Interviewer: The target is a bacterial DUF1801 domain-containing protein: MSDIKEKFSSVDDYIRSFPEDVQEILEQLRQIIKATVPEAEEVISYNMPTYKLNGQLVYFAGWKKHIALYAAGSAAKLYADELVPYLQDKGTLQFPLNQPMPFDLIRRIVLYRAQENLDTQSSKTV

The starting binder is a nanobody, numbered sequentially along its chain: DVQLVESGGGSVQAGGSLRLSCAASGRTSSILTMAWFRQAPGKEREFVVAIMRPGGPTSYADSVKGRFTISVDNAKDTVYLQMNSLKPEDTAVYYCAAASGLIDDISDVDYWGLGTQVTVSS

The predicted pose of the binder on its target:
Amino acid sequence: MSDIKEKFSSVDDYIRSFPEDVQEILEQLRQIIKATVPEAEEVISYNMPTYKLNGQLVYFAGWKKHIALYAAGSAAKLYADELVPYLQDKGTLQFPLNQPMPFDLIRRIVLYRAQENLDTQSSKTV
Amino acid sequence: DVQLVESGGGSVQAGGSLRLSCAASGRTSSILTMAWFRQAPGKEREFVVAIMRPGGPTSYADSVKGRFTISVDNAKDTVYLQMNSLKPEDTAVYYCAAASGLIDDISDVDYWGLGTQVTVSS
Repeated sequence: MSDIKEKFSSVDDYIRSFPEDVQEILEQLRQIIKATVPEAEEVISYNMPTYKLNGQLVYFAGWKKHIALYAAGSAAKLYADELVPYLQDKGTLQFPLNQPMPFDLIRRIVLYRAQENLDTQSSKTV
Repeated sequence: DVQLVESGGGSVQAGGSLRLSCAASGRTSSILTMAWFRQAPGKEREFVVAIMRPGGPTSYADSVKGRFTISVDNAKDTVYLQMNSLKPEDTAVYYCAAASGLIDDISDVDYWGLGTQVTVSS
């Protein structure tokens, strides 16, 4: 059996595997997450960019026709009206590549998830 | 509302192979991830492997990479674990797990199976 390594060892390598116009979108998404939650750990898991802050924060992936965002569960309930166009059957958010990316909405989702994780940590220490 | 039933456990000698199955039933349409965990006597339950439906990507624990392969049959809501080159250290109860999100550790799991015993003798 061949060595079962993840195809990408870094988020940089992951992003570079896409066409240049998609690379720009993915890098903007990466930078929004890093600016919103600078303390988050950035790794590769499930062969996709993964961010952790006291547990799962978010994952994102590029697909043929869309960008997917995972681990947005609780934020999806709160922002349901704004998220209806993007929400899929399994709780995944999909953002079509042929439409403007709603980066402000994504930033708010990431911020909410970060506050939720930190509030859980604060509750345990208080 | 989701039930997971494992099968395929048993005893083999080191170097042997086993194939585990886990059939999901109930409200399975919301399940994004299916996974296997294992628990050896006196140890904590540990992550083995997971797969996003409908058939990738996957995440493997380092201790099983190259030896274990996960696959999914979405029409049957069933996940399989092909275990090759088994070692005595692989002896454990293997638990099927499922969640509506991604699974990295035990706290991410929404549903558990009852487990199936795998015994690898030297």

Designer: Every structure here is computed rather than measured, as is every verdict on whether a change helps binding.

Interviewer: In CDR3, the binder's Ile103 hydrogen-bonds through its backbone to target Tyr46. Does the nanobody bind better with Ile103→Phe?

Designer: No, far worse by prediction, with no reliable placement on the target. A rigid ring may crowd that backbone contact.

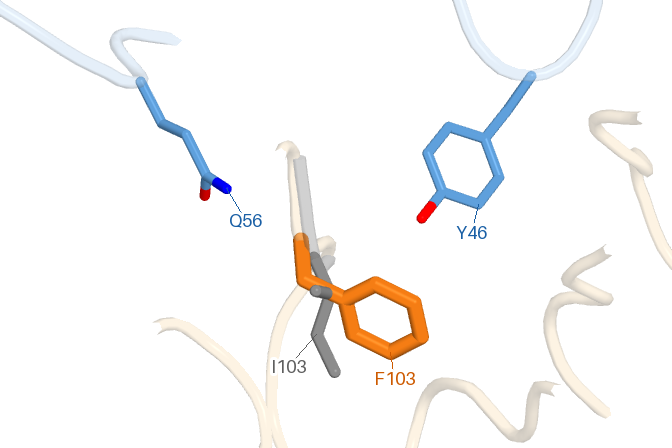
Ile103→Phe near target Tyr46 and Gln56, with the old side chain gray, the new one orange and target residues blue. Throughout, dashed lines are the polar contacts of just the one model drawn; the text follows the consensus of the predictions, so the two can differ.

Interviewer: The binder's Thr33, in CDR1, grazes target Tyr46. Can Thr33→Trp out-bind the running best?

Designer: No, it is predicted to fall far short, with no clear binding position. There is probably no room for tryptophan.

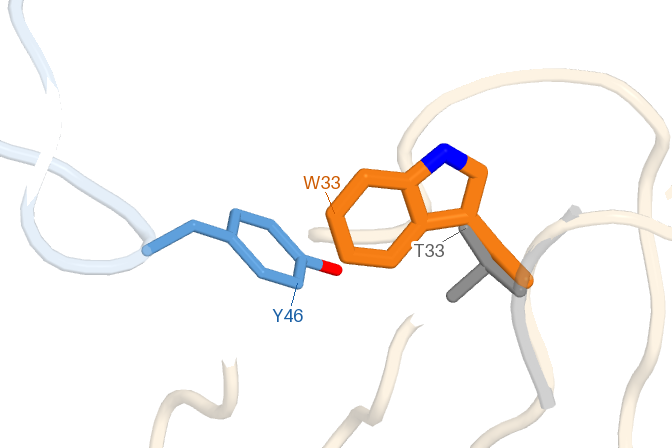
Thr33→Trp, overlaid on the earlier pose, with target Tyr46.

Interviewer: The binder's Leu102 rests against target Tyr46, Tyr59 and Tyr70, its backbone bonding to Gln56. Does Leu102→Phe with Ile103→Pro make a weaker or stronger partner?

Designer: Much weaker, the model suggests, and the complex is uncertain. Proline removes a backbone NH and phenylalanine adds bulk; either could disturb the loop.

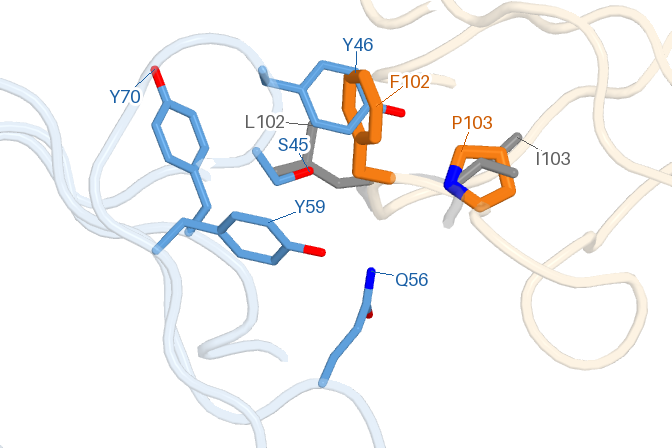
Leu102→Phe and Ile103→Pro, overlaid on the earlier pose, with target Tyr46, Gln56, Tyr59 and Tyr70.

Interviewer: The binder's Ala50, in CDR2, touches target Tyr46, as Ile103 does. Should we expect improvement from Ala50→Met with Ile103→Met?

Designer: No, expect a steep decline, with no dependable pose. Longer side chains may crowd that tyrosine, though the two effects are inseparable.

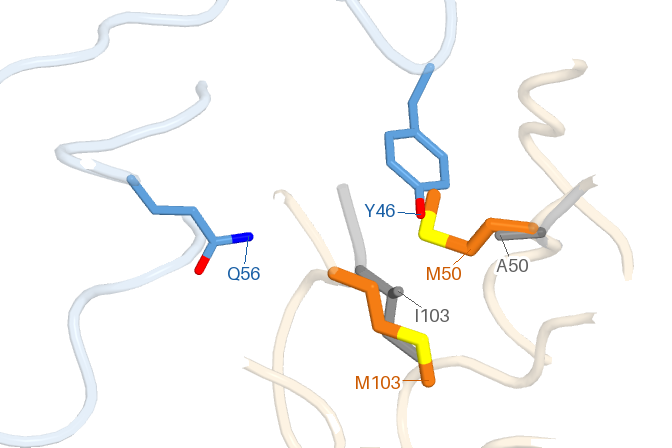
Ala50→Met and Ile103→Met, overlaid on the earlier pose, with target Tyr46 and Gln56.

Interviewer: The binder's Asp104 hydrogen-bonds to target Ser45 and Tyr59 and forms a salt bridge with Lys52. Is Asp104→Tyr tighter or looser?

Designer: Looser, as modelled, and its placement is unclear. This polar patch probably prefers a carboxylate to a large neutral ring.

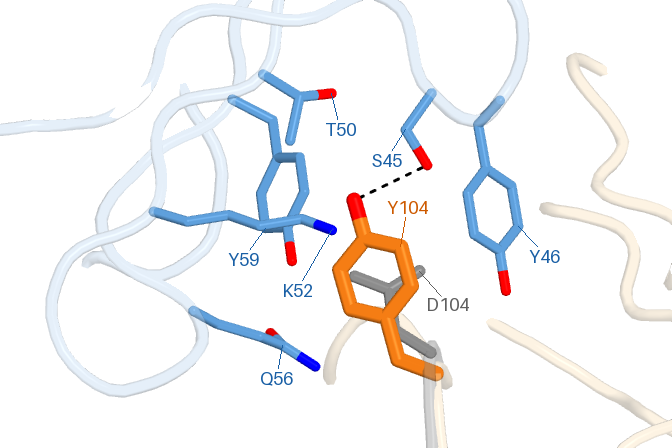
Asp104→Tyr with target Ser45, Lys52 and Tyr59.

Interviewer: Suppose that same aspartate is changed by Asp104→Arg. What happens to binding?

Designer: It is predicted to weaken sharply, with no settled arrangement. Arginine is a poor hydrogen-bond acceptor and would bring positive charge near target Lys52.

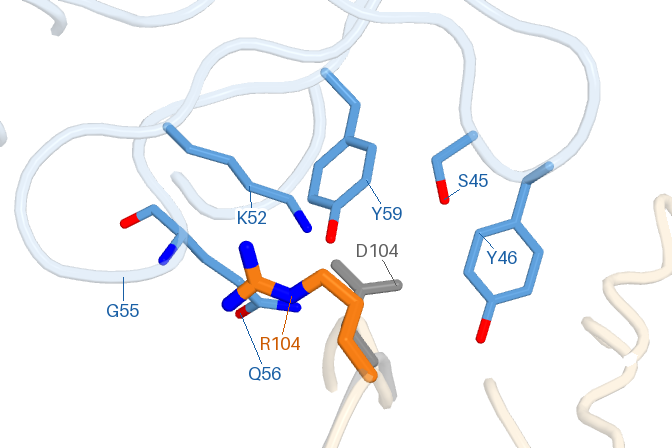
Asp104→Arg, overlaid on the earlier pose, with target Ser45, Lys52 and Tyr59.

Interviewer: The binder's Met52 contacts target Tyr46, Met48 and Tyr70, and Leu102 shares both tyrosines. Is binding better with Met52→Ile and Leu102→Phe?

Designer: No, it is computed to be worse, without a trustworthy pose. Both variants carrying Phe102 decline, suggesting the ring fits poorly, but neither isolates it.

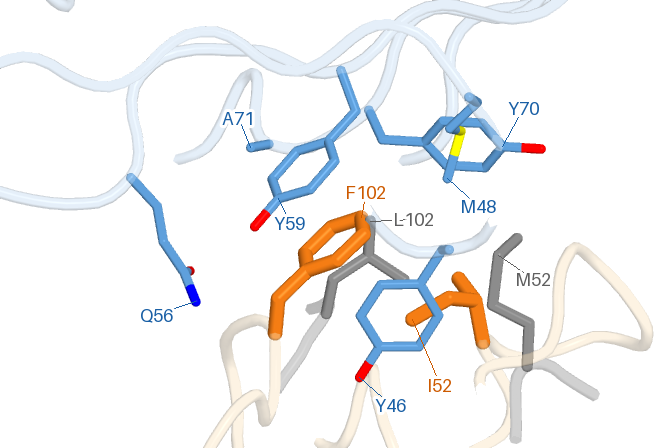
Met52→Ile and Leu102→Phe with target Tyr46, Met48, Tyr59 and Tyr70.

Interviewer: The binder's Pro57 lies against target Tyr46, Met48 and Trp63, while Leu102 sits among the three tyrosines. Can Pro57→Trp with Leu102→Ile beat the running best?

Designer: Yes, by prediction it can, and both carry forward. The pose shifts. Trp57 meets target Lys5, Glu6, Lys7, Tyr46 and Asn47, and Ile102 adds Met48 to the old contacts. The binder's Pro54 reaches target Trp63, while Asp104 loses its bond to target Ser45. Broader packing may explain the gain, though neither change can claim it alone.

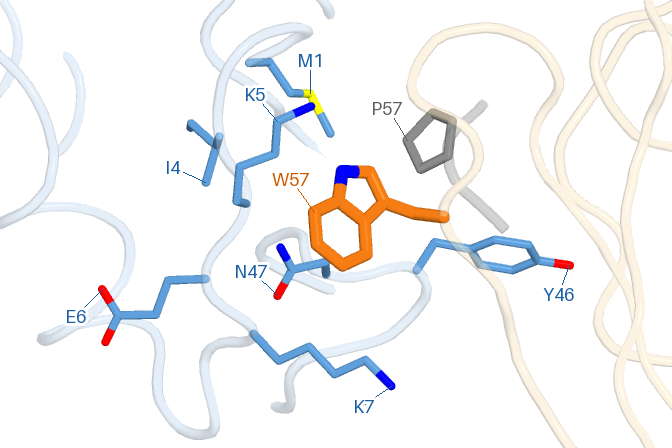
Pro57→Trp with target Lys5, Glu6, Lys7, Tyr46 and Asn47.

Interviewer: The binder's Met52 and Ile102 both touch target Tyr46, Met48 and Tyr70. Is a variant with Met52→Leu and Ile102→Met weaker or stronger?

Designer: Apparently neither in the model, so the running best stands. Met102 keeps the same partners, and Leu52 gives up only target Met48. The swaps may be harmless, or may cancel.

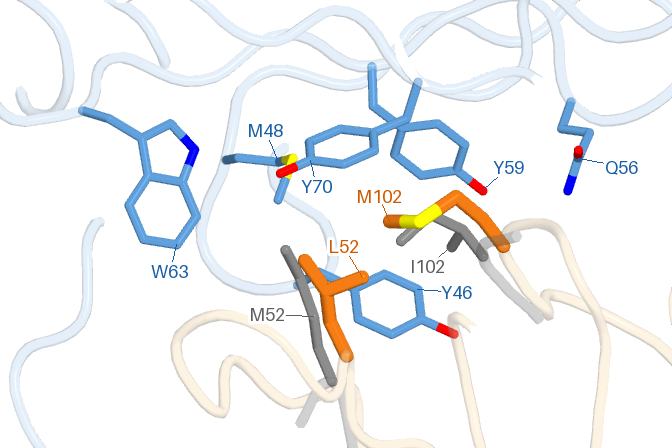
Met52→Leu and Ile102→Met with target Tyr46, Met48, Tyr59 and Tyr70.

Interviewer: The binder's Thr58 brushes target Tyr46, and Asp108 now hydrogen-bonds to target Gln56. Should Thr58→Tyr with Asp108→Leu improve things?

Designer: No, expect a large decline, with no convincing complex. Leucine's side chain cannot make that bond, though the added ring might also interfere.

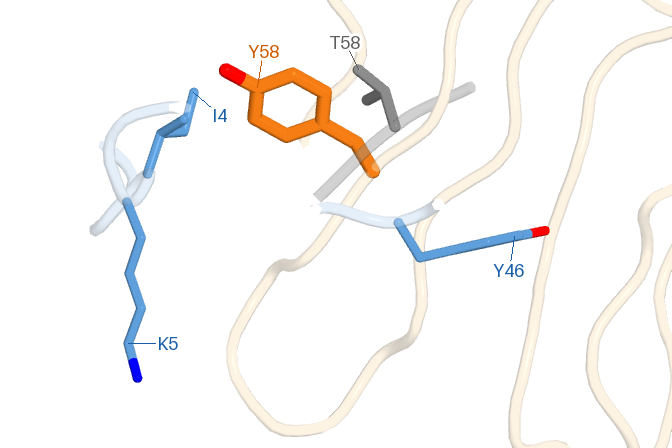
Thr58→Tyr with target Ile4, Lys5 and Tyr46.

Interviewer: The binder's Trp57 spans the target's N-terminal stretch, Tyr46 and Asn47; Asp104 touches target Gln56 and bonds to Tyr59. Is Trp57→Pro with Asp104→Glu tighter or looser?

Designer: Tighter, by prediction, and this becomes the running best. The pose shifts again. Pro57 meets target Tyr46 and Trp63, and Glu104 bonds to both Ser45 and Tyr59 while touching Gln56. The binder's Pro54, Ser100 and Ile102 lose target Trp63, Lys90 and Met48, respectively. Glutamate's extra reach plausibly helps, but the returning proline may contribute too.

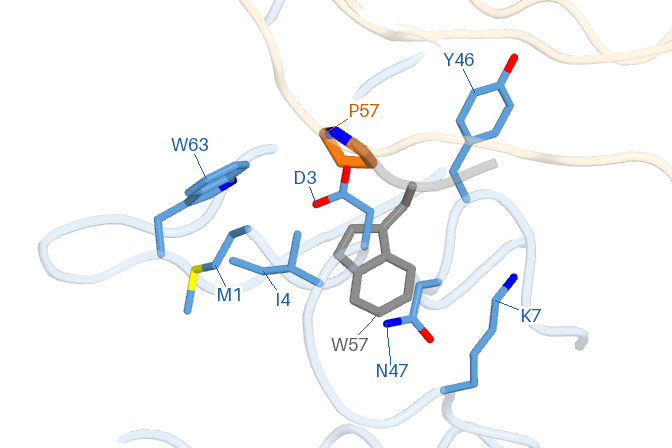
Trp57→Pro with target Lys7, Tyr46, Asn47 and Trp63.

Interviewer: The binder's Leu32 skims target Tyr70, Lys90 and Thr92, and Ile102 nestles among the tyrosines. What would Leu32→Gln with Ile102→Met do?

Designer: Binding is predicted to weaken. Gln32 leans on target Tyr70 and bonds to Thr92. Met102 leaves Tyr70 and gains Ser45, Thr50 and a backbone bond to Tyr59. The shifted pose adds other contacts, including a salt bridge from binder Asp77 to target Lys90. But Glu104 and Asp108 lose their bonds to target Tyr59 and Gln56, which may outweigh those gains.

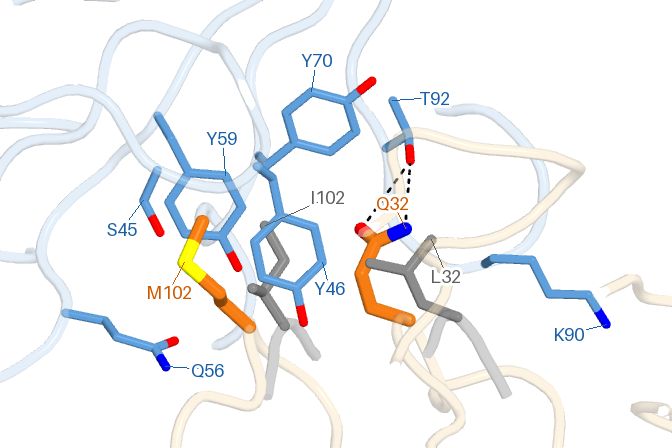
Leu32→Gln and Ile102→Met with target Tyr46, Tyr59, Tyr70 and Thr92.

Interviewer: The binder's Ser29, in CDR1, lightly touches target Asp89 and Lys90. Is binding better with Ser29→Trp?

Designer: No, far worse in the prediction. Trp29 only grazes target Lys90, and Glu104 even gains a salt bridge to target Lys52. The contacts don't explain the drop.

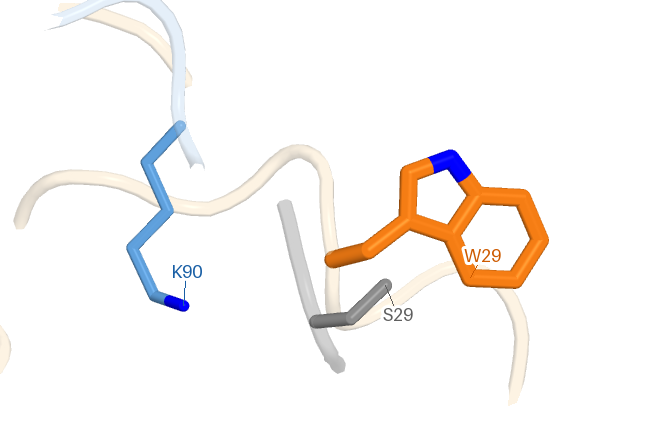
Ser29→Trp with target Lys90.

Interviewer: The binder's Ile31 just reaches target Lys90, and Ala50 sits against target Tyr46. Can Ile31→Val with Ala50→Tyr outdo the running best?

Designer: No, it is predicted to fall far short, with no credible pose. As with methionine, I suspect crowding at binder position 50, though both tests include another change.

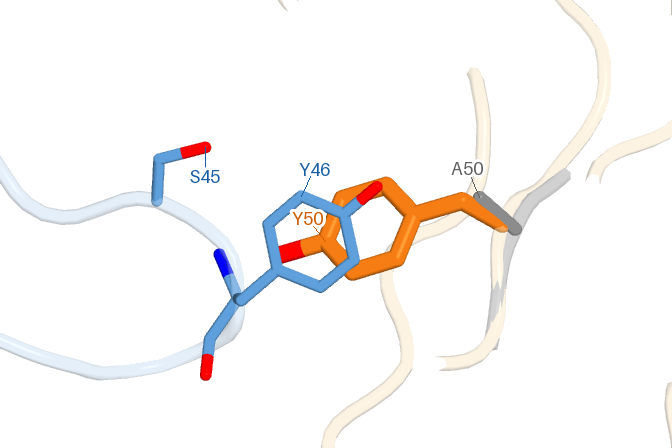
Ala50→Tyr, overlaid on the earlier pose, with target Ser45 and Tyr46.

Interviewer: The binder's Gly56 has no lasting target contact, while Glu104 bonds to target Ser45 and Tyr59. Weaker or stronger with Gly56→Tyr and Glu104→Leu?

Designer: Much weaker, it appears from the model, and the placement is doubtful. Leucine forfeits those side-chain bonds, and losing glycine could also strain CDR2.

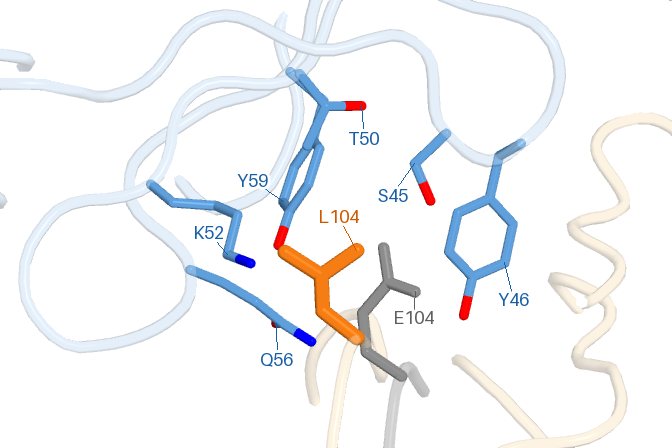
Glu104→Leu with target Ser45, Gln56 and Tyr59.

Interviewer: The binder's Met52 still contacts target Tyr46, Met48 and Tyr70. Should we expect improvement from Met52→Leu alone?

Designer: Yes, improvement is expected, and it carries forward. Leu52 keeps both tyrosines, while the binder's Pro57 picks up target Met48. The less flexible leucine may fit more snugly. Perhaps Met102 masked this benefit earlier, although that binder also differed at positions 57 and 104.

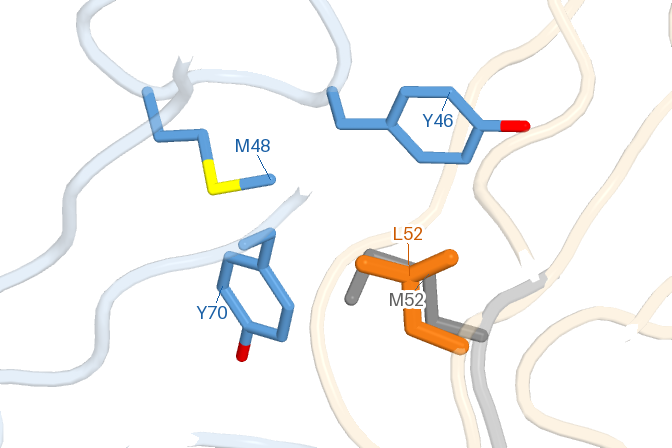
Met52→Leu with target Tyr46, Met48 and Tyr70.

Interviewer: The binder's Leu52 rests on those tyrosines, and Arg53 lies against the like-charged target Lys90. Is Leu52→Val with Arg53→Ile tighter or looser?

Designer: Looser, as computed. Val52 retains both tyrosines, but Ile53 hardly reaches target Lys90. Shorter side chains may lose more in packing than removing the repulsion gains.

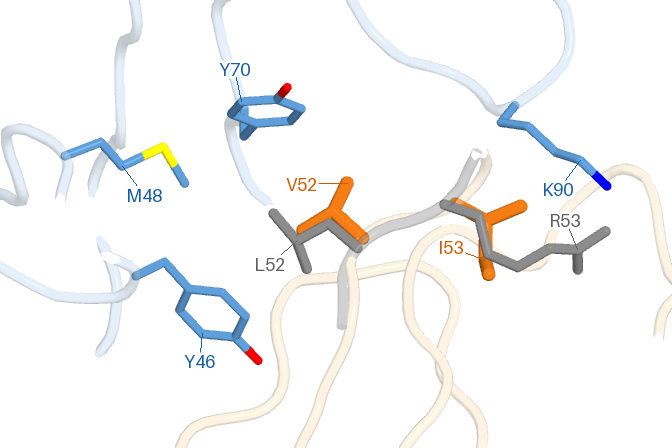
Leu52→Val and Arg53→Ile with target Tyr46, Tyr70 and Lys90.

Interviewer: Which design is best overall?

Designer: The one carrying Met52→Leu, Leu102→Ile and Asp104→Glu. It is predicted to bind far better than the start, with moderate confidence in its interface: DVQLVESGGGSVQAGGSLRLSCAASGRTSSILTMAWFRQAPGKEREFVVAILRPGGPTSYADSVKGRFTISVDNAKDTVYLQMNSLKPEDTAVYYCAAASGIIEDISDVDYWGLGTQVTVSS

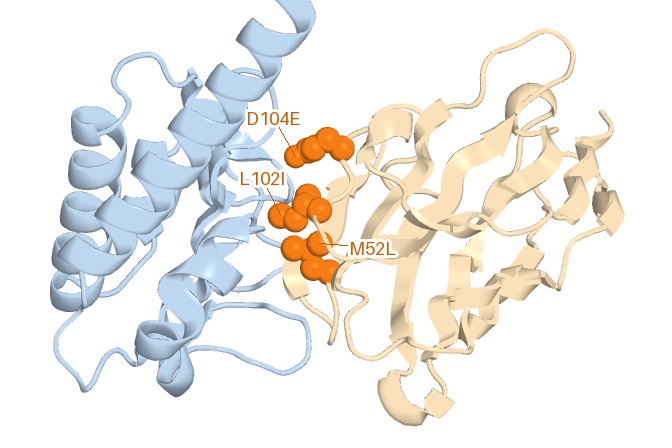
The final complex, with the target pale blue, the binder pale orange and side chains that differ from the start as orange spheres.

Interviewer: So what does this target want from a binder?

Designer: The predictions favor a close fit around target Tyr46, which the binder surrounds with Ala50, Leu52, Pro57, Ser59, Ile102, Ile103 and Glu104. Medium aliphatic side chains suit the target's aromatic surface: Leu52 against Tyr46 and Tyr70, Ile102 against those and Tyr59, and Leu32 against Tyr70. The binder's Pro57 also covers target Met48 and Trp63.

On the polar side, they favor an acid at binder position 104, with glutamate reaching target Ser45 and Tyr59. They also favor keeping Asp108's bond to target Gln56, and the backbone bonds from binder positions 102 and 103 to target Gln56 and Tyr46.

They argue against large aromatics at binder positions 29, 33 and 103, and against tyrosine or arginine at 104. Bulk at 50 and phenylalanine at 102 also look unfavorable, though that evidence comes only from paired changes.